# Substitutions in an antibody Fv against an archaeal AP2 domain-containing protein

Arginines and acidic side chains lie among tyrosines and small aliphatic residues at this site, spread over strands and helices. A binder has to cover the nonpolar patches without leaving neighboring polar groups buried and unpaired. The target was an AP2 domain-containing protein from unclassified Euryarchaeota, possibly a single domain of it. All structures and outcomes here were computed by structure prediction, and none was measured in a laboratory.

Target sequence: MELGCGMRAMTVKGREYLYVWHYETRDGRRKQMYDYVGPAGDADARRRAGEALEAYTRRAVDEARRRLQASRIAAMAAGR

Starting Fv: VH: QVQLQESGAELVRPGASVKLSCKASGYDITDYLMNWVKQRPGQGLEWIGNIHAVMGHINYNQKFKDKATLTVDKSSNTAYIQLSSPTSEDSAVYYCTRTGFALLYWGQGTTLTVSA VL: DIQLTQSPALMSASPGEKVTMTCSASSSVHFVYWYQQKPRSSPKPWIYLNTMLASGVPARFSGSGSGTSYSLTISSMEAEDAATYYCQQVSGLLYTFGGGTKLELK

A model of the two together, with the target as the first chain:
Amino acid sequence: MELGCGMRAMTVKGREYLYVWHYETRDGRRKQMYDYVGPAGDADARRRAGEALEAYTRRAVDEARRRLQASRIAAMAAGR
Amino acid sequence: QVQLQESGAELVRPGASVKLSCKASGYDITDYLMNWVKQRPGQGLEWIGNIHAVMGHINYNQKFKDKATLTVDKSSNTAYIQLSSPTSEDSAVYYCTRTGFALLYWGQGTTLTVSA
Amino acid sequence: DIQLTQSPALMSASPGEKVTMTCSASSSVHFVYWYQQKPRSSPKPWIYLNTMLASGVPARFSGSGSGTSYSLTISSMEAEDAATYYCQQVSGLLYTFGGGTKLELK
């Protein structure tokens, strides 16, 4: 399973534009999605991208923690 | 400072095409998606579509794709929404709003009234 | 595509009461954004990225949720909180609003 997000820049007509990519589940399948943020030269756009990356990352960490807890419970049950 | 100034209230007869404007200041309108939102009296917010002139993106809510046309004029830093064949169902307040992720900057709204 | 359903459509609360309203998505979403709207005014950004208060929003407001279920909570109702609240999501540049929850002062 791919856990992640990231920033992607695209250059169009000499200007650089920021996207944040992440995964969503669509029809039972994981699909990489892109959210538009703004031009790379705009400090507000860069800040918004950072906020989104932190939020996506925090959610991925929380999911990993939940899976670790489930694995620990399963291992304890098996070793009974 | 980002500001969005919308055109004044409009009263139109049914069938007469109308074009509403949203002038941006404090940034280059071609660098961000500009969204349009409809709100009928006493009703909720309804997303119409958005446009990014430089990237060439134009996206519509399927409900509005035969009703609304979105354009941007870079020289005047202004976005437009044109409504074709208006009916009384098109009487509403129309907002322009600029995105990053959230809709952070909103115009003051333009009231459109389509007379019976 | 993704539909947002807000509940209740209308509610009232006395000053000091805790208020909770919900936003349910037809499919799992990552972030929900909230807007406050008062009569004859444009919506104002209120909560973004599920939990982050917009500038100037009082600390009595909070947002929570994940997956398909999200909520906005006011820990202690004040008269100025009477307004309509909308949730919103975005996926692939397509935006969706909930139908709104109108909060009245009792």

Binder residues are marked HC or LC for the heavy or light chain, and unmarked residues belong to the target. Numbering is sequential along each chain. Each step was compared with the parent sequence, the best design up to that point.

## Step 1: HC L104I

HC L104I, in CDR-H3, left the modelled interaction about the same. Isoleucine rested against Arg48 as leucine had, suggesting that either branching pattern suited this contact.

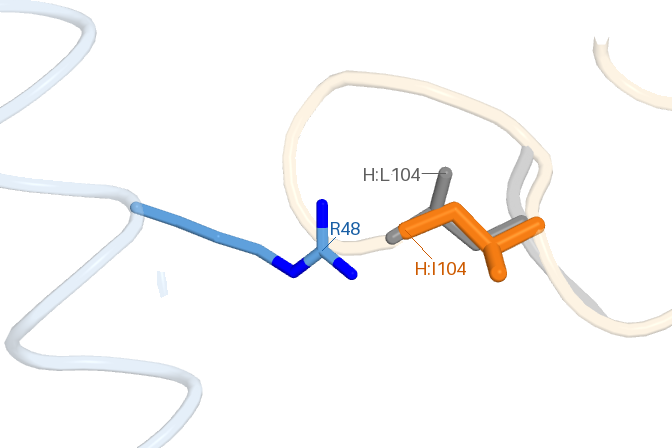
HC L104I beside Arg48, with the old side chain gray, the new one orange and target residues blue. In every panel, a dashed line is a polar contact in that particular model; the text follows the consensus of the predictions, so the two can differ.

## Step 2: LC Y48F

The framework substitution LC Y48F made no real difference to the modelled interaction. The tyrosine had only grazed Arg48 and Glu51, and phenylalanine still brushed Arg48, so the hydroxyl apparently contributed little.

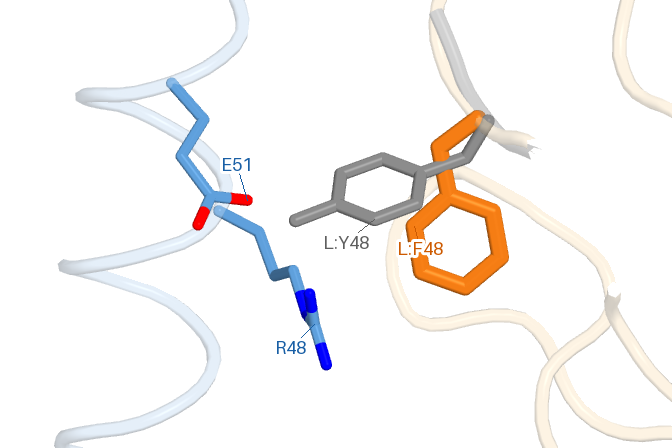
LC Y48F with Arg48 and Glu51.

## Step 3: HC F101N

With HC F101N in CDR-H3, the modelled interaction was essentially unchanged. The phenyl ring had lain against Asp35, Val37 and Ala52, whereas asparagine found no lasting partner. The contacts did not explain why this loss was tolerated.

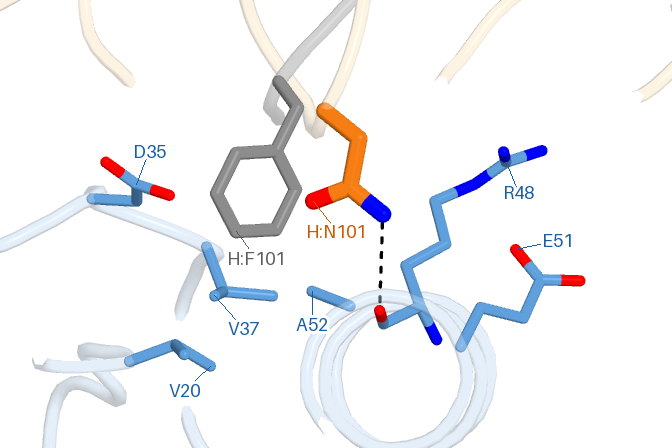
HC F101N near Asp35, Val37 and Ala52.

## Step 4: HC F101W/LC L49S

HC F101W/LC L49S weakened the modelled interaction. Tryptophan kept the phenylalanine's partners and reached Arg48, but serine in CDR-L2 gave up the leucine's packing against helical Glu51 and Ala55. HC Leu33 also lost Tyr36. Uncovering the helix was a plausible cost, though neither substitution was tested alone.

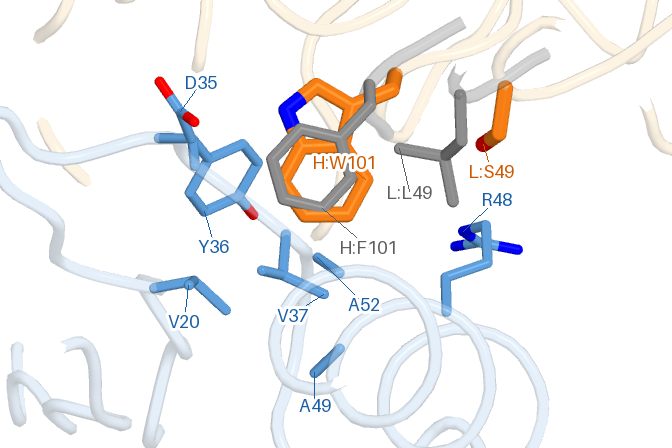
HC F101W/LC L49S, with Asp35, Val37, Arg48 and Ala52.

## Step 5: LC V29A

The modelled interaction held steady with LC V29A in CDR-L1. Valine and alanine both sat at the fringe of Arg59, leaving little contact to lose.

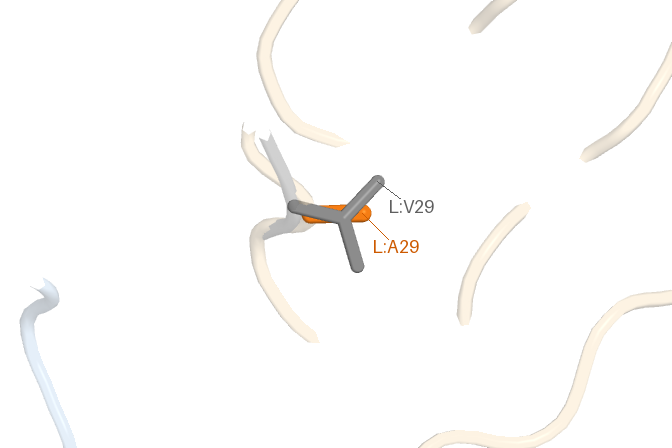
LC V29A, with no target residue close enough to draw.

## Step 6: HC T99I/LC V29L

HC T99I/LC V29L had no appreciable effect on the modelled interaction. HC position 99, in CDR-H3, engaged the target with neither side chain, and the leucine lost the valine's faint contact with Arg59. The added hydrophobic bulk covered no target surface.

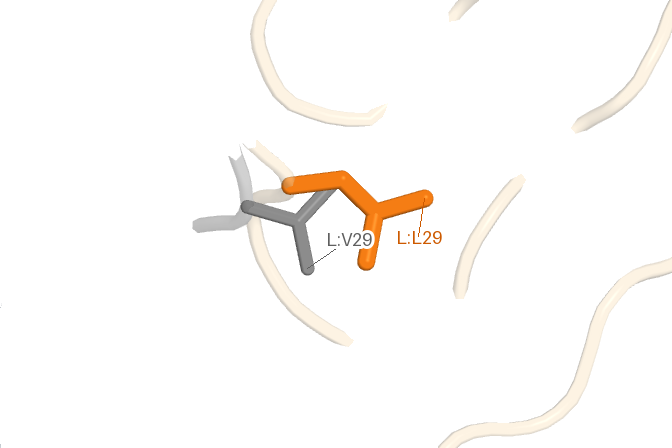
LC V29L, with no target residue near enough to show.

## Step 7: LC H30G/L93N

LC H30G/L93N strengthened the modelled interaction, and the pair entered the parent sequence. In CDR-L1, glycine shed the histidine's side-chain contacts with Tyr23, Glu24, Tyr56 and Arg59 but kept a backbone hydrogen bond to Arg59. In CDR-L3, leucine had leaned on Tyr36, whereas asparagine hydrogen-bonded to that residue's backbone and, through its own backbone, to Asp35.

An amide suits exposed strand backbone, and glycine may have let its loop settle, since LC Val29 now also bonded to Arg59. The credit could not be divided between them.

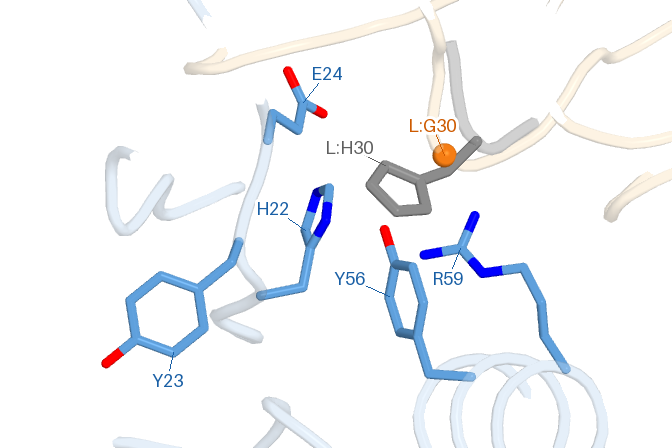
LC H30G near His22, Tyr23, Glu24, Tyr56 and Arg59.

## Step 8: HC Y32T/LC Y48G

The modelled interaction became far weaker with HC Y32T/LC Y48G. HC Tyr32, in CDR-H1, had covered Gly38 and Pro39 and hydrogen-bonded to Asp42, while threonine only skimmed Tyr36. LC Tyr48, by now hydrogen-bonded to Arg48 and Glu51, gave way to a glycine that held neither. Stripping rings from separate patches probably compounded the damage.

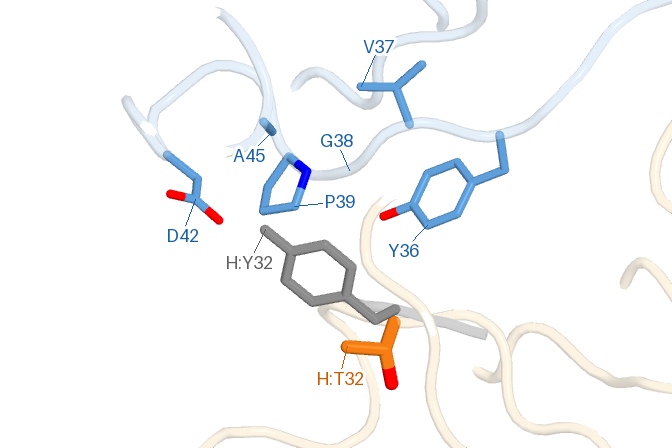
HC Y32T with Tyr36, Gly38, Pro39 and Asp42.

## Step 9: HC F101L/LC G30N

HC F101L/LC G30N left the modelled interaction where it was. Leucine retained Asp35 and Val37 but not Ala52. Asparagine added a hydrogen bond to His22 and contact with Tyr56, while LC Tyr48 lost its hydrogen bonds. Gains and losses may have cancelled.

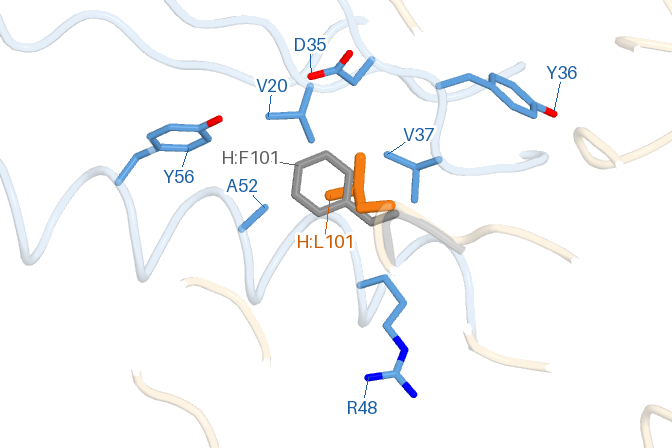
HC F101L beside Asp35, Val37 and Ala52.

## Step 10: LC G92K

LC G92K, in CDR-L3, produced no clear change in the modelled interaction. Lysine lay against Met33, but the glycine's backbone hydrogen bond to Asp35 disappeared, as did those from LC Ser91 to Glu24 and Arg26. It looked like an even trade.

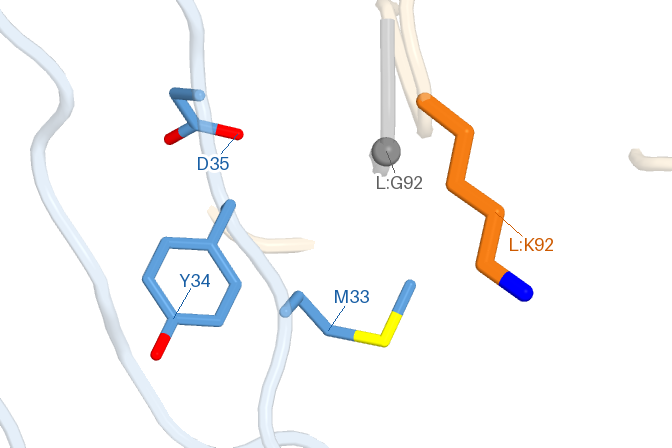
LC G92K along Met33, Tyr34 and Asp35.

## Step 11: LC F31W/L49Y

A weaker modelled interaction followed LC F31W/L49Y. Tryptophan in CDR-L1 kept Tyr56 but exchanged Ala55 for Ala52. Tyrosine retained only Glu51 from the leucine's patch of Glu51, Ala52 and Ala55. With both residues off Ala55, the larger rings seemed to fit this shallow helical face poorly, although either could have been responsible.

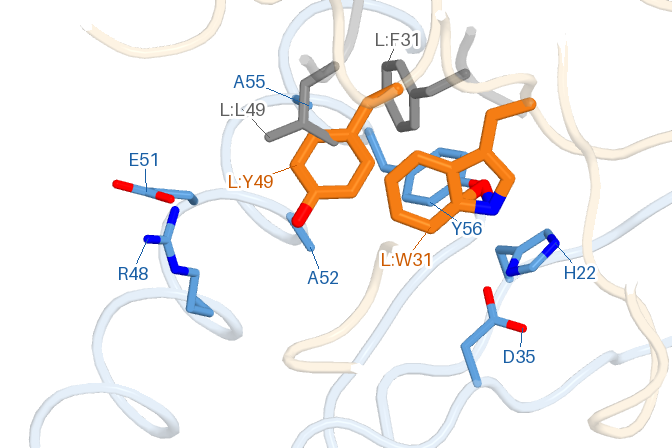
LC F31W/L49Y against Glu51, Ala52, Ala55 and Tyr56.

## Step 12: HC Y32N

HC Y32N made the modelled interaction weaker. Asparagine merely brushed Tyr36 and Pro39, losing the ring's cover of Gly38 and Pro39 and the hydrogen bond to Asp42. Made alone, this substitution showed that the position mattered. Like threonine, asparagine was probably too short to span the patch.

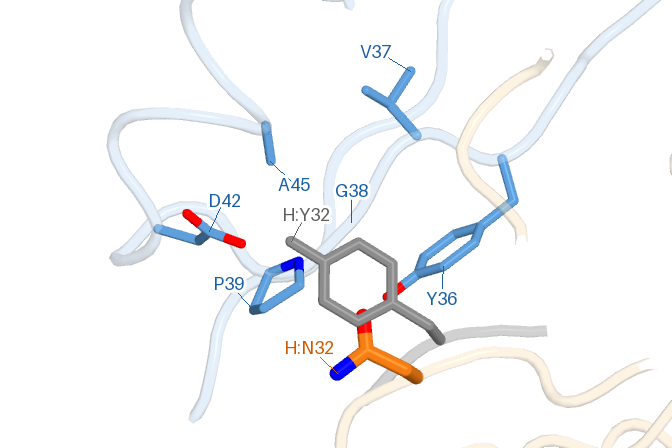
HC Y32N near Tyr36, Gly38, Pro39 and Asp42.

## Step 13: LC S28H/L49K

With LC S28H/L49K, the modelled interaction weakened. The pose shifted, and histidine in CDR-L1 met Asp62 and Arg66, where serine had grazed Arg26. Lysine kept Glu51 and formed a salt bridge with Glu54 but left Ala52 and Ala55, while CDR-L1 lost its backbone bonds to Arg59. The new charge pair apparently did not repay these losses.

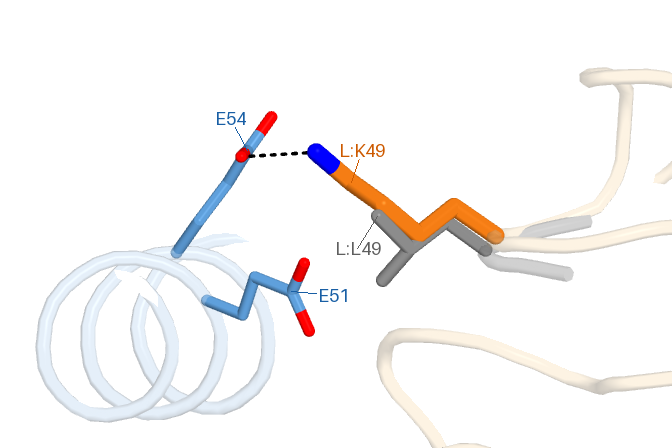
LC L49K with Glu51 and Glu54, the old binder laid onto the new pose.

## Step 14: LC S28R

LC S28R neither strengthened nor weakened the modelled interaction noticeably. A passing contact with Arg26 became a hydrogen bond from the binder's backbone, but LC Ser91 lost Glu24. The arginine side chain gained no steady partner.

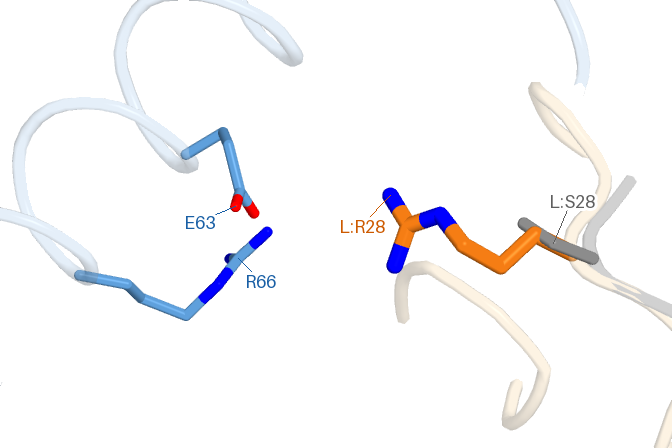
LC S28R with Glu63 and Arg66.

## Step 15: LC Y48W

The modelled interaction stayed level with LC Y48W. Tryptophan lay against Arg48 in place of the tyrosine's hydrogen bonds to Arg48 and Glu51. As with phenylalanine, those bonds seemed dispensable when a ring remained.

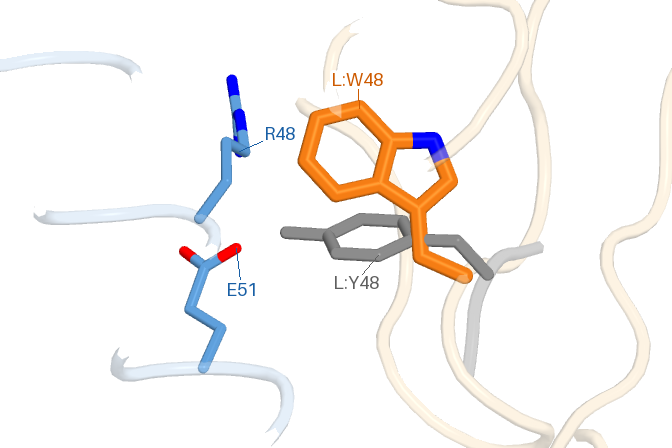
LC Y48W beside Arg48 and Glu51.

## Step 16: LC G92N

LC G92N gave a stronger modelled interaction and joined the parent sequence. Asparagine preserved the glycine's backbone bond to Asp35, nestled against Met33 and hydrogen-bonded to the Tyr34 backbone. Lysine had also reached Met33 without benefit, so the advantage probably lay in the short amide's pairing with the strand.

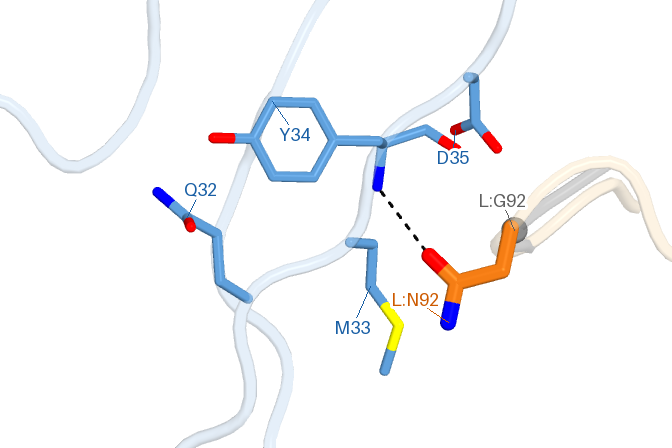
LC G92N along Gln32, Met33, Tyr34 and Asp35.

## Step 17: HC Y32N/LC L49F

HC Y32N/LC L49F led to a weaker modelled interaction. Asparagine again forfeited the tyrosine's hold on Gly38, Pro39 and Asp42, and phenylalanine kept Glu51 and Ala52 but missed Ala55. Since HC Y32N had been costly by itself, the phenylalanine's share remained uncertain.

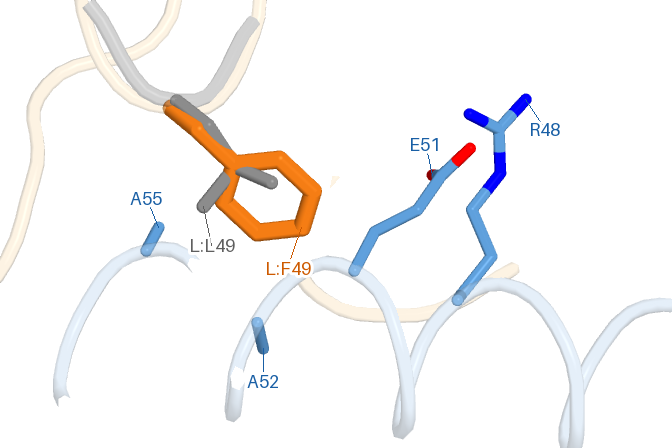
LC L49F with Arg48, Glu51, Ala52 and Ala55.

## Step 18: HC H52L

The modelled interaction grew stronger with HC H52L in CDR-H2, which was carried forward. Histidine had touched Tyr17 and Tyr36 and hydrogen-bonded to the latter, whereas leucine kept only the packing against Tyr36. These contacts did not explain the gain, though a nonpolar side chain may have been cheaper to bury than an imidazole.

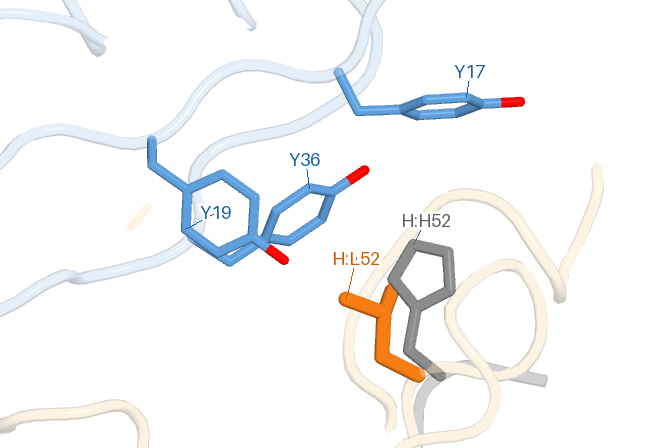
HC H52L among Tyr17, Tyr19 and Tyr36.

## The resulting design

The best design combined HC H52L with LC H30G/G92N/L93N. Its modelled interaction was far stronger than that of the starting Fv, and its interface was predicted with confidence.

Final Fv: VH: QVQLQESGAELVRPGASVKLSCKASGYDITDYLMNWVKQRPGQGLEWIGNILAVMGHINYNQKFKDKATLTVDKSSNTAYIQLSSPTSEDSAVYYCTRTGFALLYWGQGTTLTVSA VL: DIQLTQSPALMSASPGEKVTMTCSASSSVGFVYWYQQKPRSSPKPWIYLNTMLASGVPARFSGSGSGTSYSLTISSMEAEDAATYYCQQVSNNLYTFGGGTKLELK

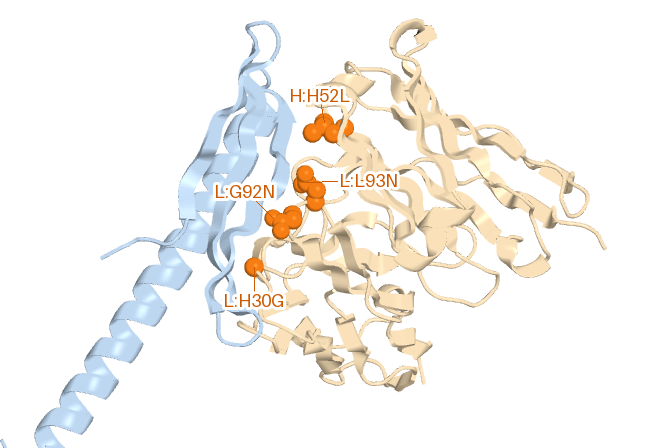
The whole final complex, with the target pale blue, the binder pale orange and the side chains that differ from the start as orange spheres.

## What this target wants from a binder

The predictions favored short amides in CDR-L3 along the strand from Met33 to Tyr36. LC Asn92 helped on its own, while LC Asn93 was supported only together with LC Gly30. They also favored leucine at HC position 52 against Tyr36, and tyrosine at HC position 32, covering Gly38 and Pro39 and reaching Asp42.

On the helix, LC Leu49 and LC Phe31 appeared to supply suitably sized hydrophobic cover around Ala55. Every replacement of LC Leu49 lost that contact and came with weaker predicted binding, though always alongside another substitution. The HC Asp31 salt bridge to Arg15 and the packing of HC Val54 and HC Met55 around Tyr17 featured in the final interface but went untested.

HC position 101 tolerated smaller residues, and LC position 48 accepted other aromatic rings. The predictions argued against short polar residues at HC position 32 and, less firmly, against removing the ring at LC position 48 or putting small polar, charged or bulky aromatic side chains at LC position 49.